Mutating a nanobody against an archaeal plasmid stabilization system protein

The target is a plasmid stabilization system protein from unclassified Candidatus Bathyarchaeota, possibly a single domain of it: MGSKLASFWTAKFTGTFKRGYKRLSGGVRRRVETAIEMLLSSKDPRKEGHRLHGPWEGCYSYEIGLKHRLIYKVEFERKEIEFLAVGTHKIY

The starting nanobody, numbered sequentially along the chain, is the first template: QVQLVESGGGLVQTGDSLRLSCAASGRTLDNYWMGWFRQAPGKERELVAAISYDGRLMYYADFAKGRFTISRDNAKNMLYLRMSSLKPEDTAVYYCAALRLLSIYGIYKDEVYWGQGTQVTVSS

Computed backbone of the complex, before any changes:
Amino acid sequence: MGSKLASFWTAKFTGTFKRGYKRLSGGVRRRVETAIEMLLSSKDPRKEGHRLHGPWEGCYSYEIGLKHRLIYKVEFERKEIEFLAVGTHKIY
Amino acid sequence: QVQLVESGGGLVQTGDSLRLSCAASGRTLDNYWMGWFRQAPGKERELVAAISYDGRLMYYADFAKGRFTISRDNAKNMLYLRMSSLKPEDTAVYYCAALRLLSIYGIYKDEVYWGQGTQVTVSS
């Protein structure tokens, strides 16, 4: 009965994300890519991360190892995930 | 240490279909996507389609959506591109590539492995 066709998300990346990504070590970069793949294939990417508040209202944080965070926003109407920033937890 | 060899190109007519193949040999690349790029004379090489190593995620350039289908067979280390409704503007050399996810989005360009290319010519 029901189908989950077209359940995969399209990725968008901000300049802030790109700058943060370039500063990461190769090992952390690979973990970030794995996280992005998981989020893009998730039925509801909001459930994979922690909801943020205040200046980041409407955004989510996904933990990368002990020290790093991936910040993203889910746009359901466009079926997109926008990746906003990545780095240590001080990027909040 | 990784070799990528394309096949299946040729001369076809507008409206025809064609299937390109890419055989990978040597080491399997951990966490690498596979993709097809093309380059027409006087133009820059452009992404056509890409597929994740497990086949669950796919990316298509706008010109390819609805006409082209990427797939892979990991047991055989093969990548495929089925092209239908071909047009003269699809004329190009088509390259197989192994690449990182963020290379698809222009963010990270290291460690892209290329095949030698196969010519596709679509006549009017």
């Amino acid at each position: 009965m029901g189908s989950k066709l077209a359940s995969f998300w399209t990725a968008k990346f901000t300049g802030t994300f790109k700058r943060g990504y370039k500063r990461l070590s190769g090992g952390v970069r690979r973990r970030v890519e794995t996280a992005i793949e998981m989020l893009l294939s998730s039925k509801d990417p909001r459930k994979e991360g922690h909801r943020l508040h205040g200046p980041w209202e409407g955004c989510y944080s996904y933990e990368i190892g002990l020290k790093h965070r991936l910040i993203y926003k889910v746009e359901f109407e466009r079926k997109e995930i926008e990746f906003l920033a990545v780095g240590t937890h001080k990027i909040y | 240490q990784v070799q990528l060899v394309e096949s299946g190109g040729g001369l076809v007519q507008t409206g025809d279909s064609l299937r390109l193949s890419c055989a990978a040999s040597g080491r399997t690349l951990d966490n690498y996507w596979m993709g097809w790029f093309r380059q027409a004379p006087g133009k820059e090489r452009e992404l056509v389609a890409a597929i994740s190593y497990d086949g669950r995620l796919m990316y298509y350039a706008d010109f390819a959506k609805g006409r082209f289908t990427i797939s892979r067979d990991n047991a055989k280390n093969m990548l495929y591109l089925r092209m239908s409704s071909l047009k003269p503007e699809d004329t190009a050399v088509y390259y197989c590539a192994a690449l990182r996810l963020l290379s698809i989005y222009g963010i990270y360009k290291d460690e892209v492995y290329w095949g030698q290319g196969t010519q596709v010519t679509v006549s009017s």

All structures here are computed rather than measured, so read every effect on binding as a prediction.

What happens when the binder's arginine 100 is changed to histidine?

Result: Predicted affinity decreases, and the template stays as it is. Arg100, in the CDR3 loop, forms a salt bridge with the target's Glu33 and packs against both Glu33 and Arg30, despite sharing the latter's charge. The variant cannot be placed on the target with confidence. Histidine is shorter and mostly uncharged, so it probably cannot replace the salt bridge.

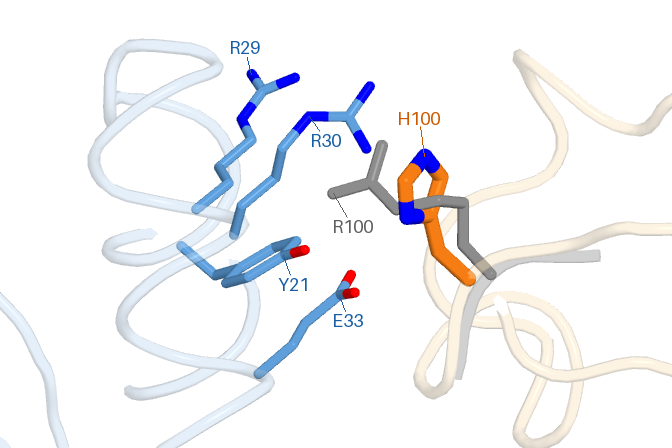
Arginine 100 to histidine near the target's Arg30 and Glu33, with the old side chain in gray, the new one in orange and target residues in blue. Each close-up shows one of several predicted models, with close polar atoms joined by dashes; the description keeps to bonds found in a majority of the models.

How does the binder fare with leucine 101 to arginine?

Result: The variant scores far below the template and is set aside. Leu101 of CDR3 rests against Ile36 on a target helix, a pairing of two hydrophobic side chains. With arginine, no reliable binding arrangement emerges. A long, charged side chain is likely a poor fit for a spot that suits a compact, nonpolar one.

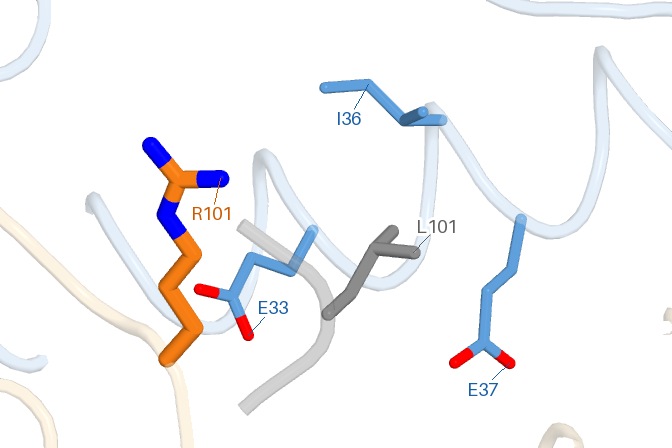
Leucine 101 to arginine, overlaid on the template's pose, beside the target's Glu33, Ile36 and Glu37.

What does tyrosine 53 to arginine do in the binder's CDR2 loop?

Result: Predicted affinity is essentially unchanged, so tyrosine stays. Tyr53 has no consistent contact with the target, whereas Arg53 forms a salt bridge with the target's Glu37. However, the binder shifts, and its Leu57 no longer packs against that same glutamate. The gain and the loss may cancel, which shows why a new contact must be judged with its surroundings.

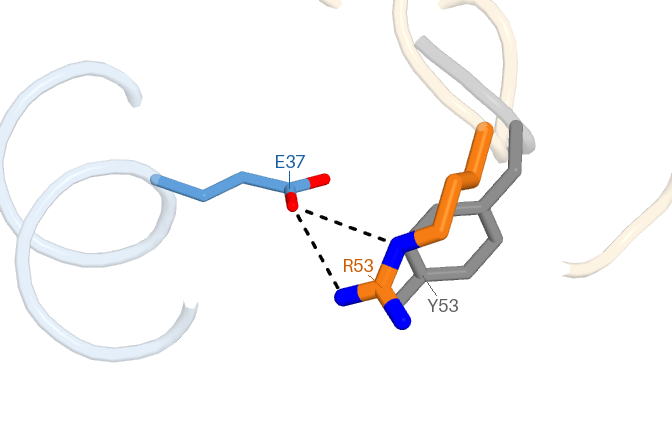
Tyrosine 53 to arginine, shown with the target's Glu37.

What follows from changing isoleucine 107 to threonine in CDR3?

Result: This mutation is predicted to weaken binding and is not kept. The binder's Ile107 lies against the target's Phe13 and Lys18, while the variant's placement is uncertain. Threonine has a similar branched shape but is smaller and carries a hydroxyl group, so it probably offers too little nonpolar surface to the phenylalanine ring.

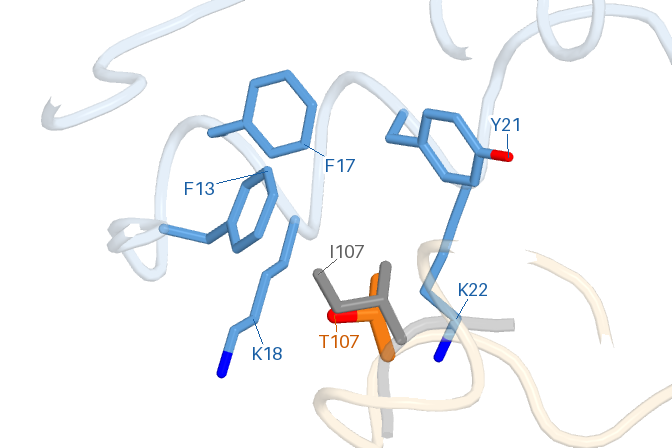
Isoleucine 107 to threonine among the target's Phe13, Phe17, Lys18, Tyr21 and Lys22.

Back in CDR2, what is the effect of tyrosine 53 to asparagine?

Result: The variant scores below the template, which is retained. Tyr53 has no stable target contact to lose, and the variant gives no dependable pose, so contacts do not explain the drop. Arginine is tolerated here, which leaves open the possibility that a large side chain helps support the loop.

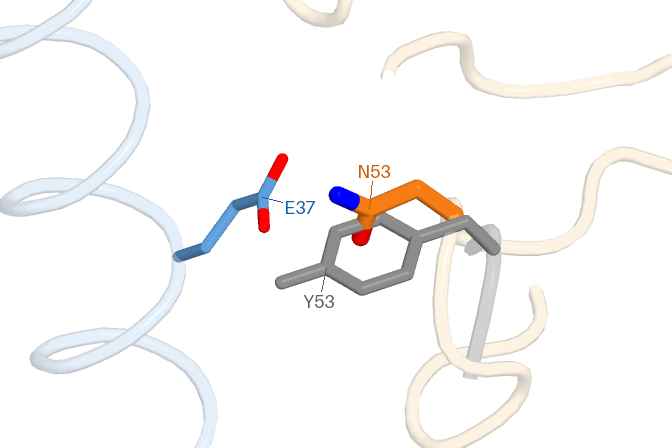
Tyrosine 53 to asparagine, shown with the target's Glu37.

How does tyrosine 105 to tryptophan affect the binder?

Result: Predicted affinity falls, and Tyr105 remains. This CDR3 residue packs against Ala11 and Phe13 on a strand of the target. The model does not settle on a position for the tryptophan variant. Both side chains are aromatic, so the larger double ring may simply not fit where tyrosine's single ring does.

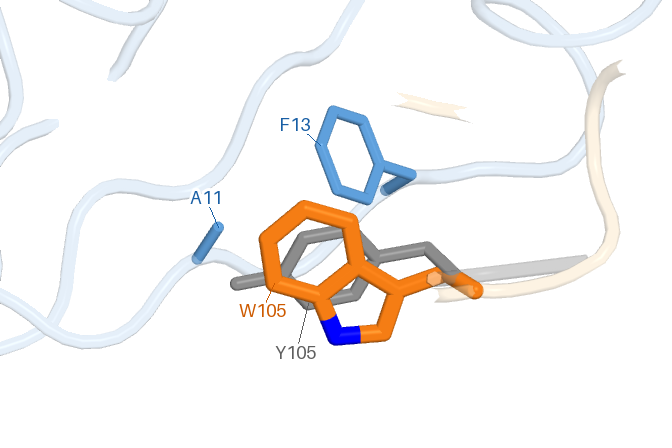
Tyrosine 105 to tryptophan next to the target's Ala11 and Phe13.

What about tyrosine 108 to leucine, further along CDR3?

Result: The variant scores about level with the template and is not adopted. The binder's Tyr108 touches the target's Tyr21 and Arg29, while Leu108 touches only Tyr21. Giving up the Arg29 contact has no clear cost, which suggests that nonpolar contact with Tyr21 is enough and that an aromatic ring is optional.

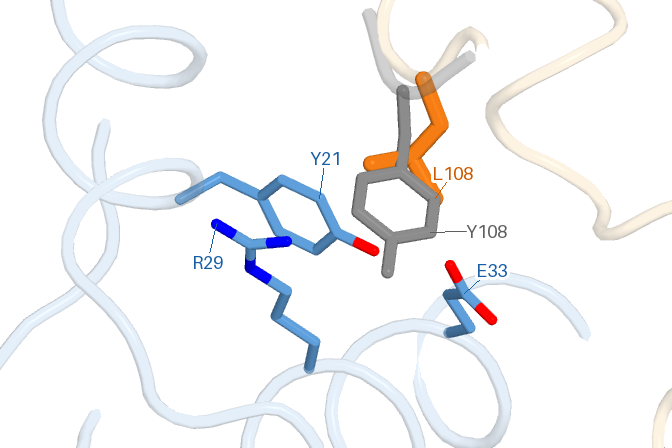
Tyrosine 108 to leucine near the target's Tyr21, Arg29 and Glu33.

What happens with leucine 102 to asparagine in CDR3?

Result: Binding is predicted to weaken sharply, so the template is unchanged. The binder's Leu102 nestles among the target's Phe13, Phe17 and Tyr21 and also touches Glu33. The variant has no trustworthy pose. Asparagine is close to leucine in size, but its polar amide would likely shed water here without finding good hydrogen-bonding partners among the rings.

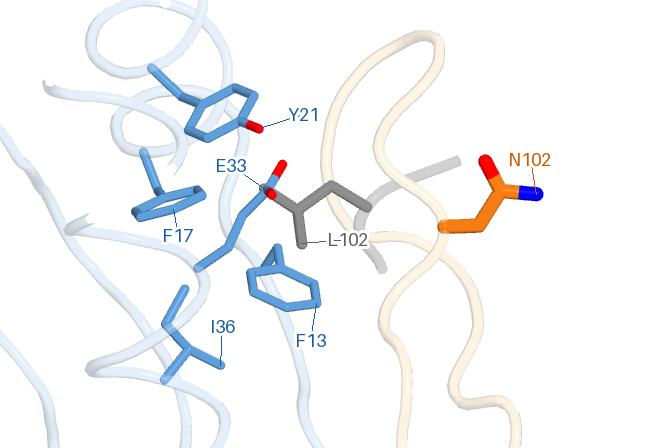
Leucine 102 to asparagine amid the target's Phe13, Phe17, Tyr21, Glu33 and Ile36.

At the same position, what does leucine 102 to methionine do?

Result: Predicted affinity increases, and this variant becomes the template. The binder shifts so that Met102 packs against the target's Phe13, Tyr21 and Glu33, and its backbone forms a hydrogen bond with Glu33. Leucine's contact with Phe17 is absent in this model. Methionine is nonpolar like leucine but unbranched and more flexible, which may let the loop settle into place while keeping the aromatic patch covered.

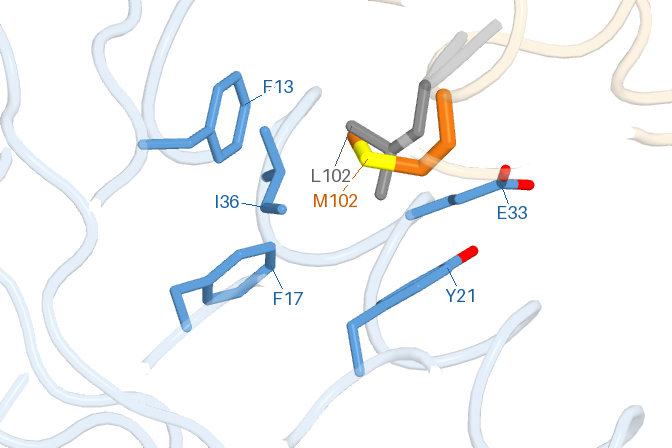
Leucine 102 to methionine amid the target's Phe13, Phe17, Tyr21, Glu33 and Ile36.

With Met102 in place, how does tyrosine 105 to aspartate fare?

Result: It scores far below the template and is dropped. The binder loses the ring that lies against the target's Ala11 and Phe13, and the resulting complex cannot be modeled confidently. A short, charged side chain is probably ill suited to this nonpolar surface. Taken with the tryptophan variant, this suggests that both size and chemistry matter at position 105.

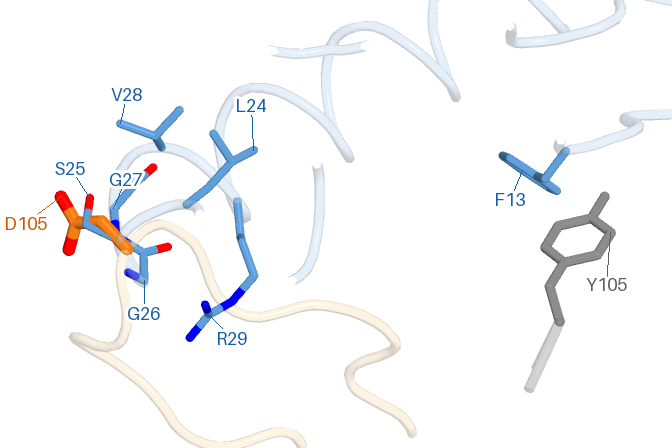
Tyrosine 105 to aspartate, overlaid on the template's pose, with the target's Phe13 and the stretch from Leu24 to Arg29.

What is the effect of methionine 58 to threonine in CDR2?

Result: Predicted binding holds steady, and methionine is retained. In the template, the binder's Met58 packs against the target's Phe8, whereas Thr58 only grazes Ser7. The Phe8 contact at this position therefore seems to contribute little.

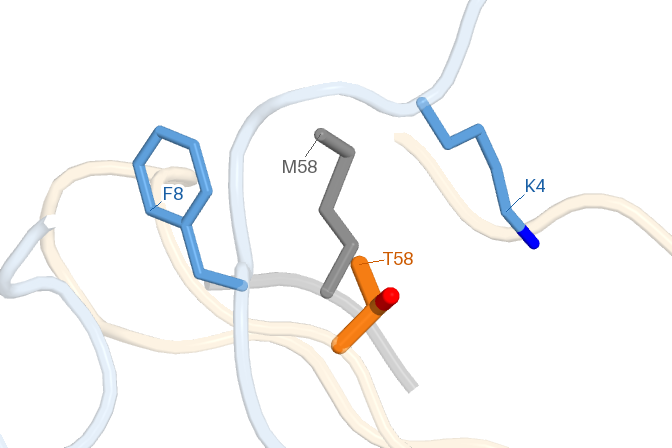
Methionine 58 to threonine near the target's Lys4 and Phe8.

And one residue earlier, what comes of leucine 57 to tyrosine?

Result: Predicted affinity decreases steeply, so leucine stays. The binder's Leu57 fits against the target's Phe8 and the helix residues Glu37, Leu40 and Ser41. Tyr57 holds none of these contacts consistently, and although the binder's Tyr53 now packs against Glu37, that does not make up the difference. The rigid ring is probably too bulky for the space leucine fills.

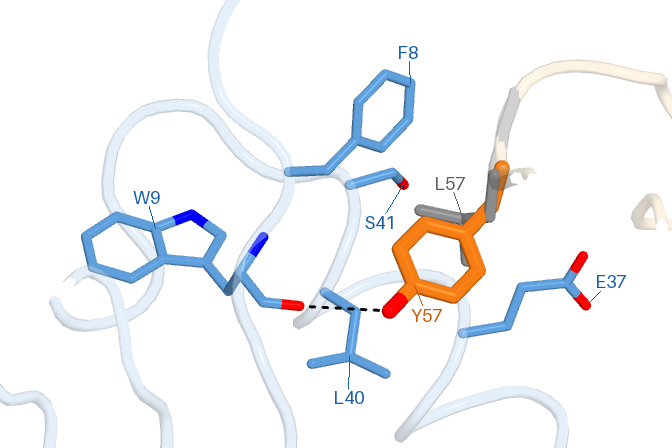
Leucine 57 to tyrosine with the target's Phe8, Trp9, Glu37, Leu40 and Ser41.

How does the binder respond to leucine 101 to phenylalanine?

Result: The mutation is predicted to weaken binding greatly and is discarded. Leu101 packs against the target's Ile36, but no convincing pose is found with phenylalanine. Because this side chain is hydrophobic, charge cannot account for both losses at position 101. Phenylalanine and arginine are each larger than leucine, so limited room is a plausible shared cause.

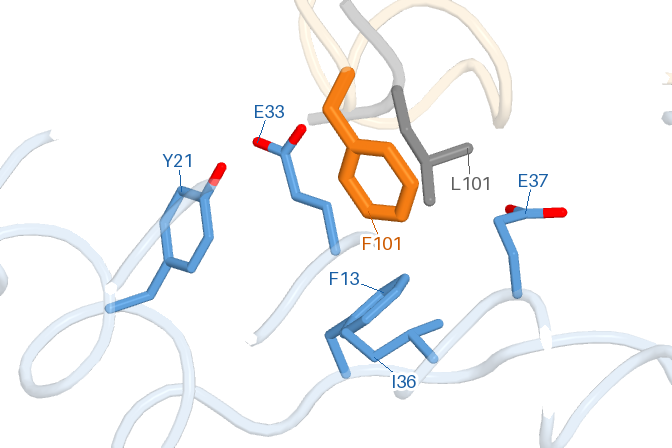
Leucine 101 to phenylalanine among the target's Phe13, Tyr21, Glu33, Ile36 and Glu37.

What does arginine 100 to leucine do?

Result: The variant scores below the template, and Arg100 is kept. Leu100 still packs against the target's Glu33, but the salt bridge and the contact with Arg30 disappear. Elsewhere, the binder's Leu101 gains a backbone hydrogen bond to Glu33, while its Leu57 loses touch with the target's Leu40. Since histidine also lowers predicted affinity, the salt bridge appears to outweigh any repulsion between Arg100 and the target's Arg30.

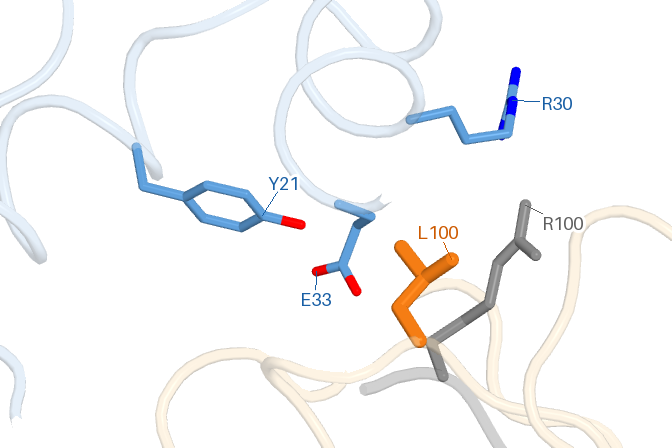
Arginine 100 to leucine near the target's Tyr21, Arg30 and Glu33.

What happens when tyrosine 108 is changed to valine?

Result: This mutation is predicted to strengthen binding, and it joins Met102 in the template. Before the change, the binder's Tyr108 packs against the target's Tyr21, Lys22 and Arg29 and forms a hydrogen bond with Arg29. Val108 keeps only the Tyr21 contact, so the contacts alone do not explain the gain. A compact side chain may ease crowding or suit the loop's shape. Leucine keeps the same contact with no predicted benefit, but it is tested on the earlier template, so the comparison is indirect.

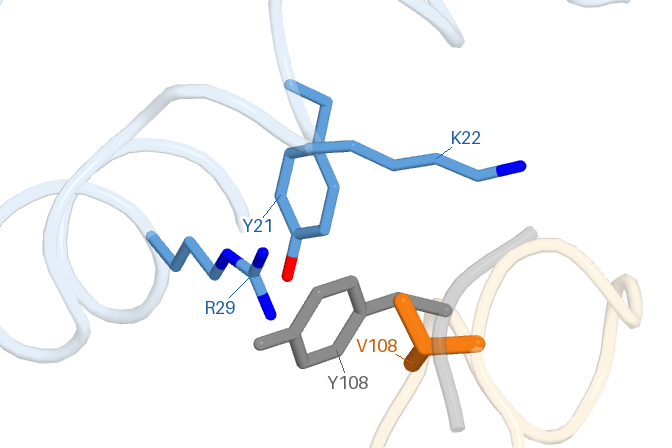
Tyrosine 108 to valine beside the target's Tyr21, Lys22 and Arg29.

What is the effect of serine 103 to alanine in CDR3?

Result: The variant scores above the template and takes its place. Neither serine nor alanine makes a lasting contact with the target, so there is no direct interaction to credit. Removing the hydroxyl group may favor a loop shape that presents the binder's neighboring Met102 and Tyr105 well.

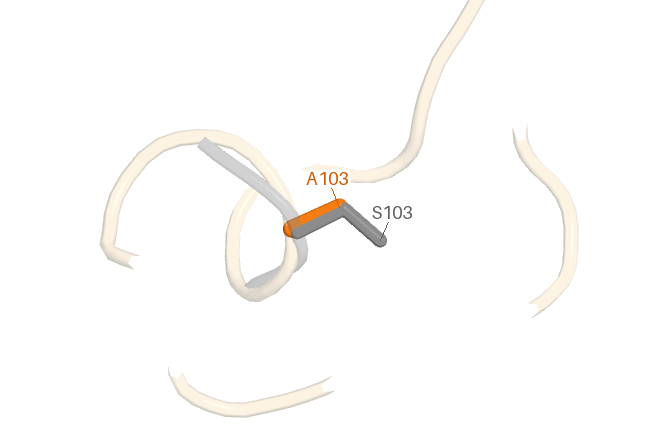
Serine 103 to alanine, with no target residue close enough to be drawn.

The best design overall combines leucine 102 to methionine, serine 103 to alanine and tyrosine 108 to valine: QVQLVESGGGLVQTGDSLRLSCAASGRTLDNYWMGWFRQAPGKERELVAAISYDGRLMYYADFAKGRFTISRDNAKNMLYLRMSSLKPEDTAVYYCAALRLMAIYGIVKDEVYWGQGTQVTVSS

It scores far above the starting nanobody, and its predicted interface is moderately confident. In this model, Met102 touches the target's Phe17 as well as Phe13, Tyr21 and Glu33. Two unmutated binder residues also form salt bridges not seen at the start, Asp110 with the target's Arg29 and Glu111 with its Arg30.

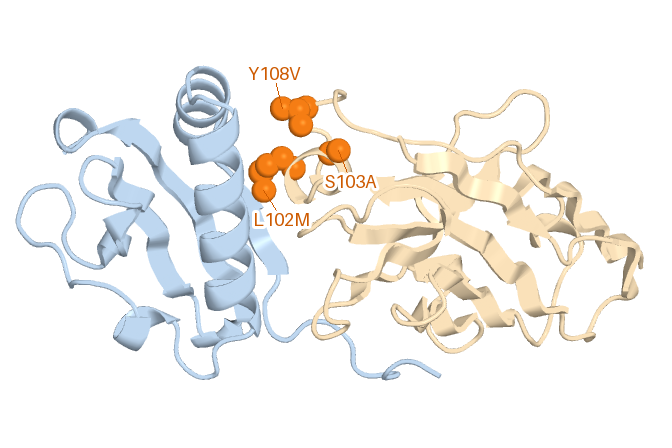
The whole final complex, with the target in pale blue, the binder in pale orange and the side chains that differ from the start as orange spheres.

For this target, the predictions favor nonpolar side chains of the right size, flanked by complementary charges. The target's aromatic patch of Phe13, Phe17 and Tyr21 is best served by methionine at binder position 102, with tyrosine at 105, isoleucine at 107 and a small valine at 108 around it. Leucines at 101 and 57 suit the target helix bearing Ile36 and Leu40, and alanine is preferred to serine at 103. Arginine at 100 is favored opposite the target's Glu33. The binder's Trp33, which forms a hydrogen bond with the target's Glu37, and its acidic residues at 110 and 111 also take part, though no variant tests them.

The predictions argue against small polar or charged replacements at 102, 105 and 107, larger side chains at 57, 101 and 105, and loss of the positive charge at 100. Position 58 tolerates threonine, and position 53 tolerates arginine but not asparagine. Throughout, a good fit appears to matter more than the number of contacts a side chain makes.